Minibinder variants against a plant thioredoxin

The target was a thioredoxin from a flowering plant, a member of a family of small proteins that reduce disulfide bonds. The binding site covered its Trp-Cys-Gly-Pro-Cys motif, the start of the adjoining helix, and the nearby loops and strand.

Target sequence: MGSSLSSSSTGDSSESSRVQAIHSSGEWRNHFNSLKNSSQLIVIDFTATWCGPCKMMAPIFADLAEKFTDVVFVKIDVDELMDVSREFGVQAMPTFVLLKQGKEVDKVVGAKKDELEKKIEMHRTPGC

Starting binder, 85 residues: SPEDRAMERIVREAERALRRGAPREELRRILERMGDLVGLEDIEDFRASMERAGVAKLRMMIRSWIIFIKEVLRQRREARRRARQ

Predicted starting complex, target first:
Amino acid sequence: MGSSLSSSSTGDSSESSRVQAIHSSGEWRNHFNSLKNSSQLIVIDFTATWCGPCKMMAPIFADLAEKFTDVVFVKIDVDELMDVSREFGVQAMPTFVLLKQGKEVDKVVGAKKDELEKKIEMHRTPGC
Amino acid sequence: SPEDRAMERIVREAERALRRGAPREELRRILERMGDLVGLEDIEDFRASMERAGVAKLRMMIRSWIIFIKEVLRQRREARRRARQ
């Protein structure tokens, strides 16, 4: 709620976070195949380096990953993995896709922290 | 505020351009103005992406900024309403 459209606050290190970055199609296929046998909720952050709102959401996504340890958090750069972003119908950034057992159960389009957290809580499987 | 009105104007312009299938050069100009308005810190990645982008990617970038600016405007209106309480 500042007077600026960009966040002036940064402070989270992505190198030590629970967010798993996927950088190749092979890596994605392996990860995806292992997760479709799991009951865990998976949340994918489709991001891009040209996307200011994505930069604002990155520390929030990392905080959510620390909060919901029973949920798998993944990030994909759409310019690195264009075929994967197309597969999930990503048309605006950021887009957060919620998956269970390889199937999309929900989606959040835009930097909408409260909506994302509510949907994660709704779909997560406690006790996993 | 003058900043809010500028944001509202560029969003309307961008929405119109998307609806009528504006050409790439118009989409790039709109996107540059949207980026200038929101104050990108790393404008080189933004510019490089625009330089290489075809129409489909430019439309995705514009849709992304429309959604973002609308959320900023919503939050600023909400903050003003709460401040009057």

All structures and binding outcomes here were predicted by computation rather than measured.

The starting binder relied mostly on helix 4, where Lys57, Met60, Met61, Arg63, Ser64 and Phe68 faced a target surface made of Trp50, Pro53, Asp79 and Gln91 to Met93. Ser49, in binder helix 3, also lay against target Trp50.

The first mutant, F68V, replaced the helix 4 ring that rested on target Pro53. Predicted binding went down. The valine only grazed the proline, probably being too short to cover it as the aromatic ring had.

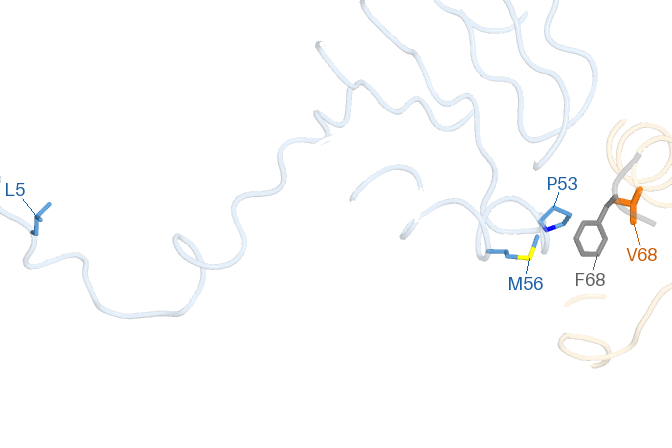
F68V, with the old side chain in gray, the new one in orange, and target Leu5, Pro53 and Met56 in blue. Dashes in these pictures mark polar contacts in a single prediction; some don't hold up in repeat predictions, and the text doesn't count them.

D42H/M60H changed a loop aspartate that brushed target Lys55 and a helix 4 methionine lying against target Gln91 and Met93. Under these mutations, modelled binding was far worse. The binder could not be placed reliably on the target, so there were no contacts to show which histidine was responsible.

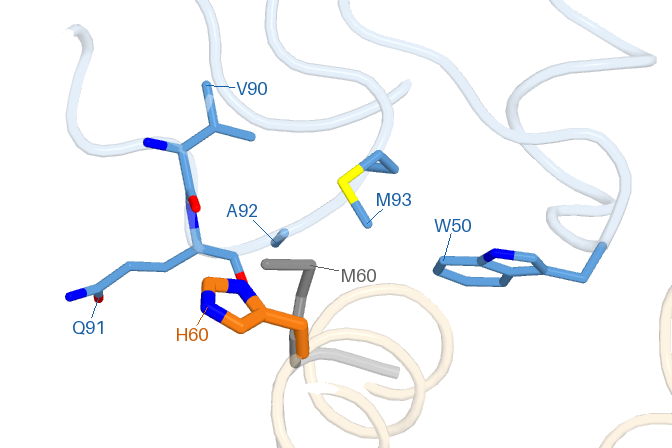
M60H, with target Trp50 and Val90 to Met93.

S64I altered the helix 4 serine that sat against target Ala92 and Met93 and hydrogen bonded to the Met93 backbone. Computed affinity was far lower than that of the start, and no dependable pose emerged. Isoleucine has no hydroxyl for that bond, and its branched bulk probably crowded the target loop.

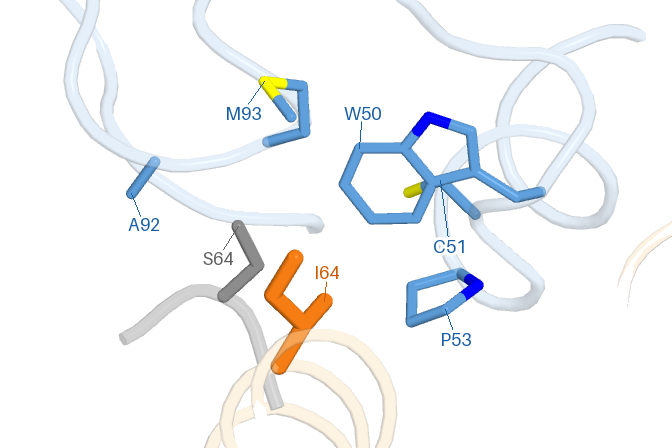
S64I, with target Trp50, Cys51, Pro53, Ala92 and Met93.

D45L/E78R replaced a helix 3 aspartate at the fringe of target Thr49 and Trp50, along with a helix 4 glutamate that had no regular partner. Compared with the start, the mutant showed essentially no change in predicted affinity and was not kept. Leu45 settled against target Thr49, apparently to little net benefit, while Arg78 stayed out of the interface.

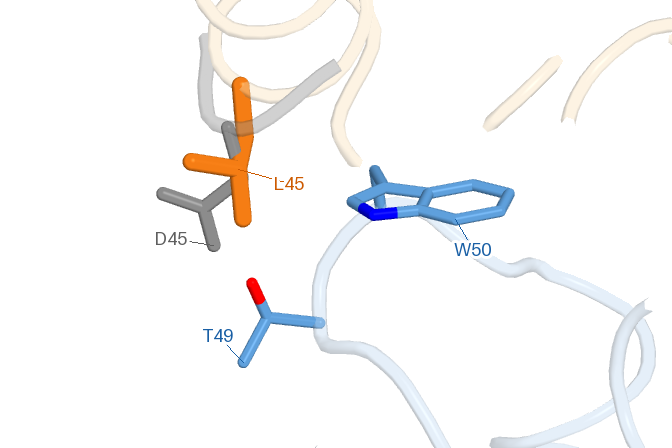
D45L, with target Thr49 and Trp50.

E3K reversed a charge in helix 1, at a position without lasting target contact. With it applied, binding was expected to persist about unchanged. The lysine found no partner either, which likely explained the result, and the start remained the best design so far.

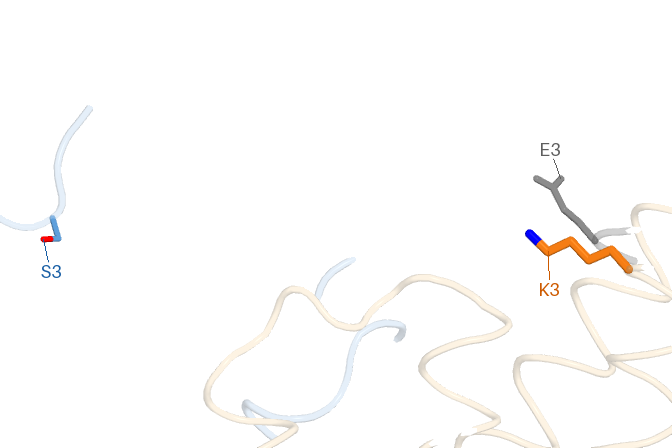
E3K, with target Ser3.

K57N removed a helix 4 lysine that lay along target Trp50 and formed a salt bridge with target Asp79. Modelled binding went down. The binder shifted, and the asparagine met target Met82 instead. A short, neutral side chain presumably could supply neither lysine's hydrocarbon stem for the ring nor its charge for the aspartate.

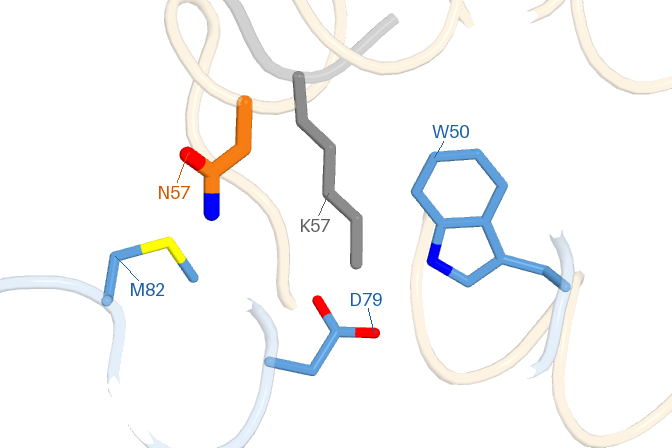
K57N, with target Trp50, Asp79 and Met82.

I43D placed an acid in the loop before helix 3, where isoleucine had made no sustained contact. Under this mutation, predicted binding was far better. Asp43 formed a salt bridge with target Lys55, suggesting that an idle hydrophobic position had become a useful charge match. This mutant became the best design so far.

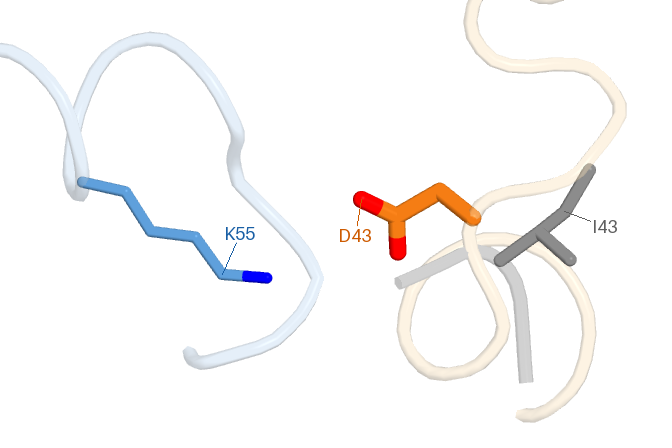
I43D, with target Lys55.

On that background, S64F replaced the serine that now touched target Trp50, Ala92 and Met93 and still bonded to the Met93 backbone. Computed affinity was far lower than that of the best design so far, with no trustworthy pose. As with isoleucine, added bulk and the missing hydroxyl were the likely causes.

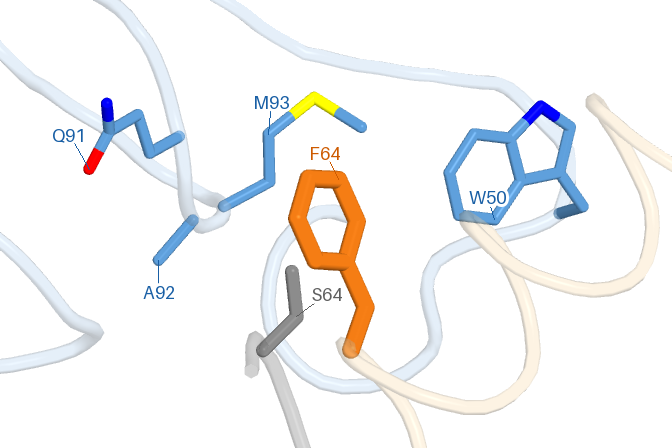
S64F, with target Trp50, Gln91, Ala92 and Met93.

R63H changed the helix 4 arginine that leaned on target Gln91 and hydrogen bonded to its backbone. The mutant showed a loss of predicted affinity. Histidine kept a bond to that backbone but rested on target Ala92, so arginine's long contact with Gln91, or perhaps its charge, seemed to matter beyond the hydrogen bond.

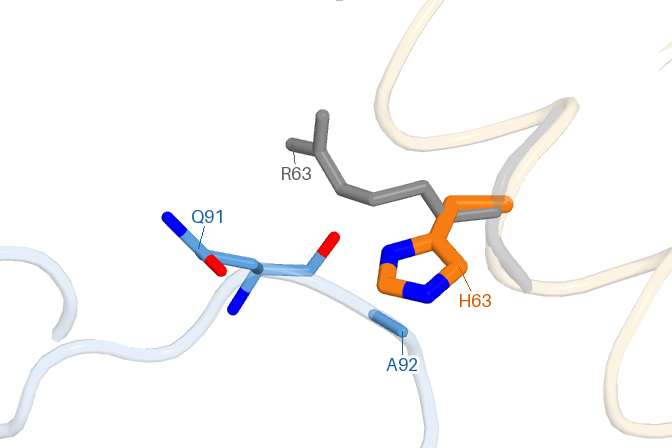
R63H, with target Gln91 and Ala92.

S49E/I67V altered the helix 3 serine against target Trp50 and the helix 4 isoleucine against target Val109. With both applied, binding was expected to strengthen, and the pair was carried forward. Each position kept its partner, although Glu49 brought a negative charge close to target Asp79. The contacts did not explain the gain, and neither mutation was tried alone.

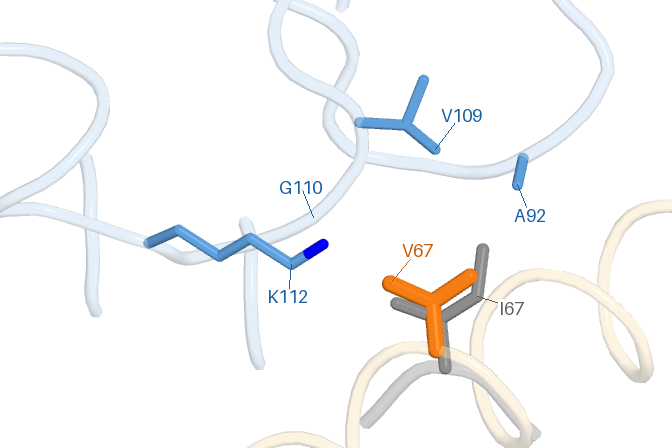
I67V, with target Ala92, Val109, Gly110 and Lys112.

E49W then exchanged that glutamate, beside target Trp50 and Asp79, for a large aromatic residue. Predicted binding went down sharply, despite removal of the like charge. Trp49 still met target Trp50, and binder Trp65 reached target Gly52. However, binder Asp45 lost its contact with target Thr49 and its salt bridge to target Lys55, and binder Lys57 came off Trp50. The bulky ring probably displaced its neighbours.

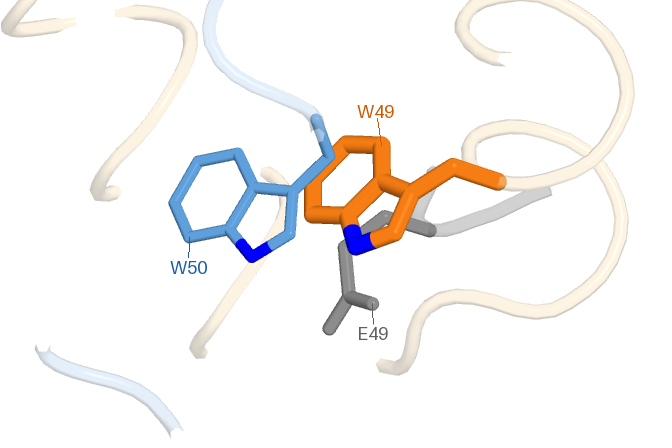
E49W, with target Trp50.

L40V/E41D shortened two loop residues: a leucine that skimmed target Met56, and a glutamate that touched target Gly52 and hydrogen bonded to its backbone. Modelled binding was largely unaffected, and the pair was not kept. Neither new residue held a contact, suggesting that the old ones had contributed little.

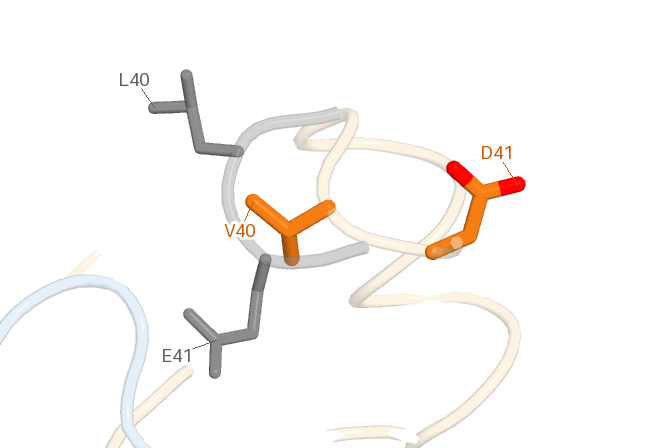
L40V/E41D, with the old binder laid onto the new pose and no target residue near enough to draw.

R63Q/S64I replaced the helix 4 residues that bonded to the backbones of target Gln91 and Met93. Predicted affinity was far lower than that of the best design so far. Ile64 lay against target Trp50, Pro53 and Met93, but both hydrogen bonds were gone, Gln63 had no stable partner, and binder Met60 left target Gln91. Hydrophobic contact apparently could not replace the polar hold on this loop, consistent with S64I alone.

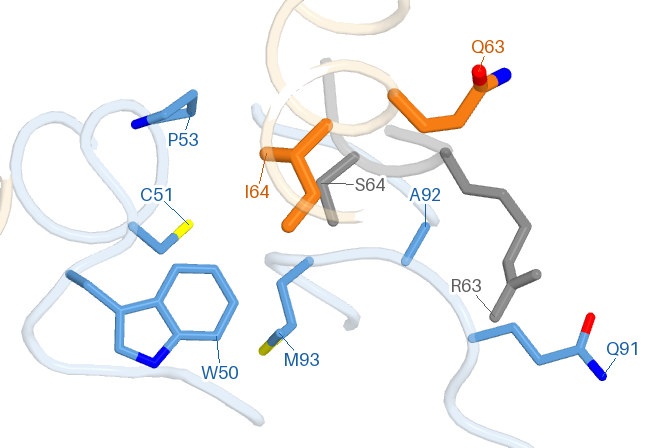
R63Q/S64I, with target Trp50, Cys51, Pro53 and Gln91 to Met93.

V67P put proline into helix 4 where valine rested on target Val109. The mutant showed a large loss of computed affinity. That contact disappeared, as did the one between binder Glu71 and target Lys112, while binder Trp65 picked up target Gly52. Unlike valine and isoleucine, proline lacks a backbone amide hydrogen, and it probably distorted the helix.

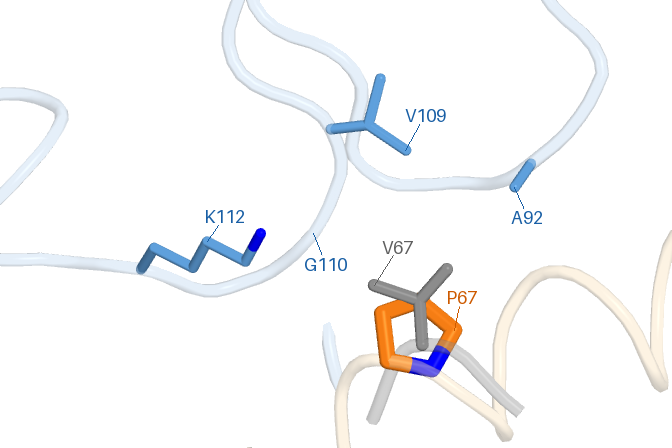
V67P, with target Ala92, Val109, Gly110 and Lys112.

W65L replaced a helix 4 tryptophan that had no consistent target contact in the best design so far. With leucine there, binding was expected to strengthen, and the mutation was kept. Leu65 lay against target Pro53, where the smaller hydrophobic side chain seemed to fit more readily than the indole.

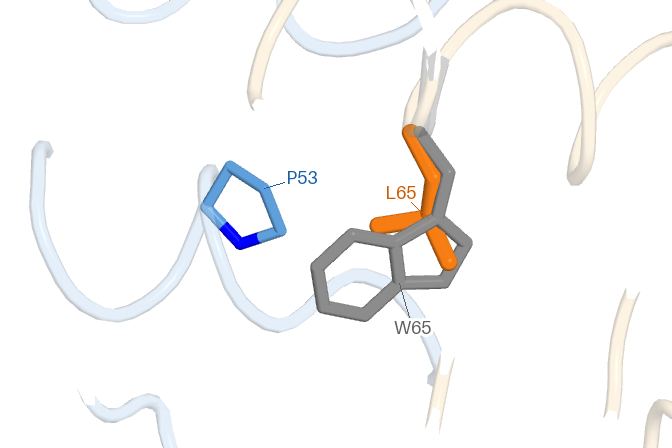
W65L, with target Pro53 and the old binder laid onto the new pose.

R12A/M60Q changed a helix 1 arginine outside the interface and the helix 4 methionine that by then touched target Trp50, Gln91 and Met93. Predicted binding stayed about level, and the pair was not kept. Ala12 remained uninvolved, Gln60 retained Trp50 and Met93, and binder Leu40 gained target Gly52. Flexible, unbranched glutamine may have mimicked methionine better than histidine could, although neither substitution was isolated.

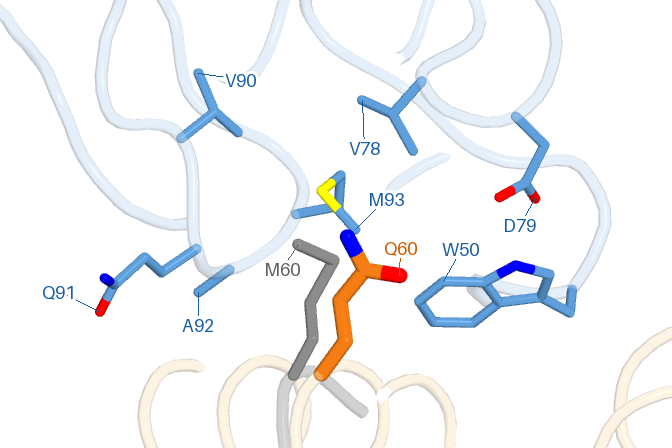
M60Q, with target residues including Trp50, Gln91 and Met93.

The best design overall carried I43D/S49E/W65L/I67V. It was predicted to bind far better than the start, with a confidently modelled interface.

Final binder: SPEDRAMERIVREAERALRRGAPREELRRILERMGDLVGLEDDEDFRAEMERAGVAKLRMMIRSLIVFIKEVLRQRREARRRARQ

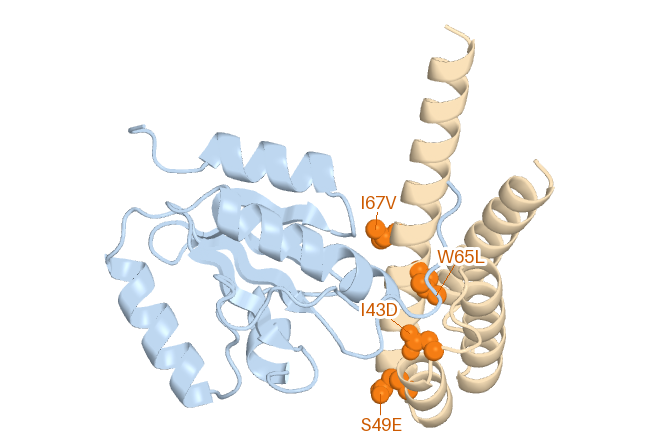
The final complex, with the target in pale blue, the binder in pale orange, and side chains that differ from the start as orange spheres.

Taken together, the predictions favored a helix held closely against the target's Gln91 to Met93 loop, with a small hydrogen-bonding serine at binder position 64 and a long arginine at 63. Around target Trp50, they favored lysine at 57, which also paired with target Asp79, and accepted flexible methionine or glutamine at 60. Binder Met61 shared that surface but was never varied.

At target Pro53, the preferred binder residues were leucine at 65 and phenylalanine at 68, while target Lys55 was best matched by an acid at binder position 43. Binder Glu49 and Val67 were favored as a pair. The predictions argued against bulky residues at 64, tryptophan at 49 or 65, proline at 67, and the shorter side chains tried at 57, 63 and 68.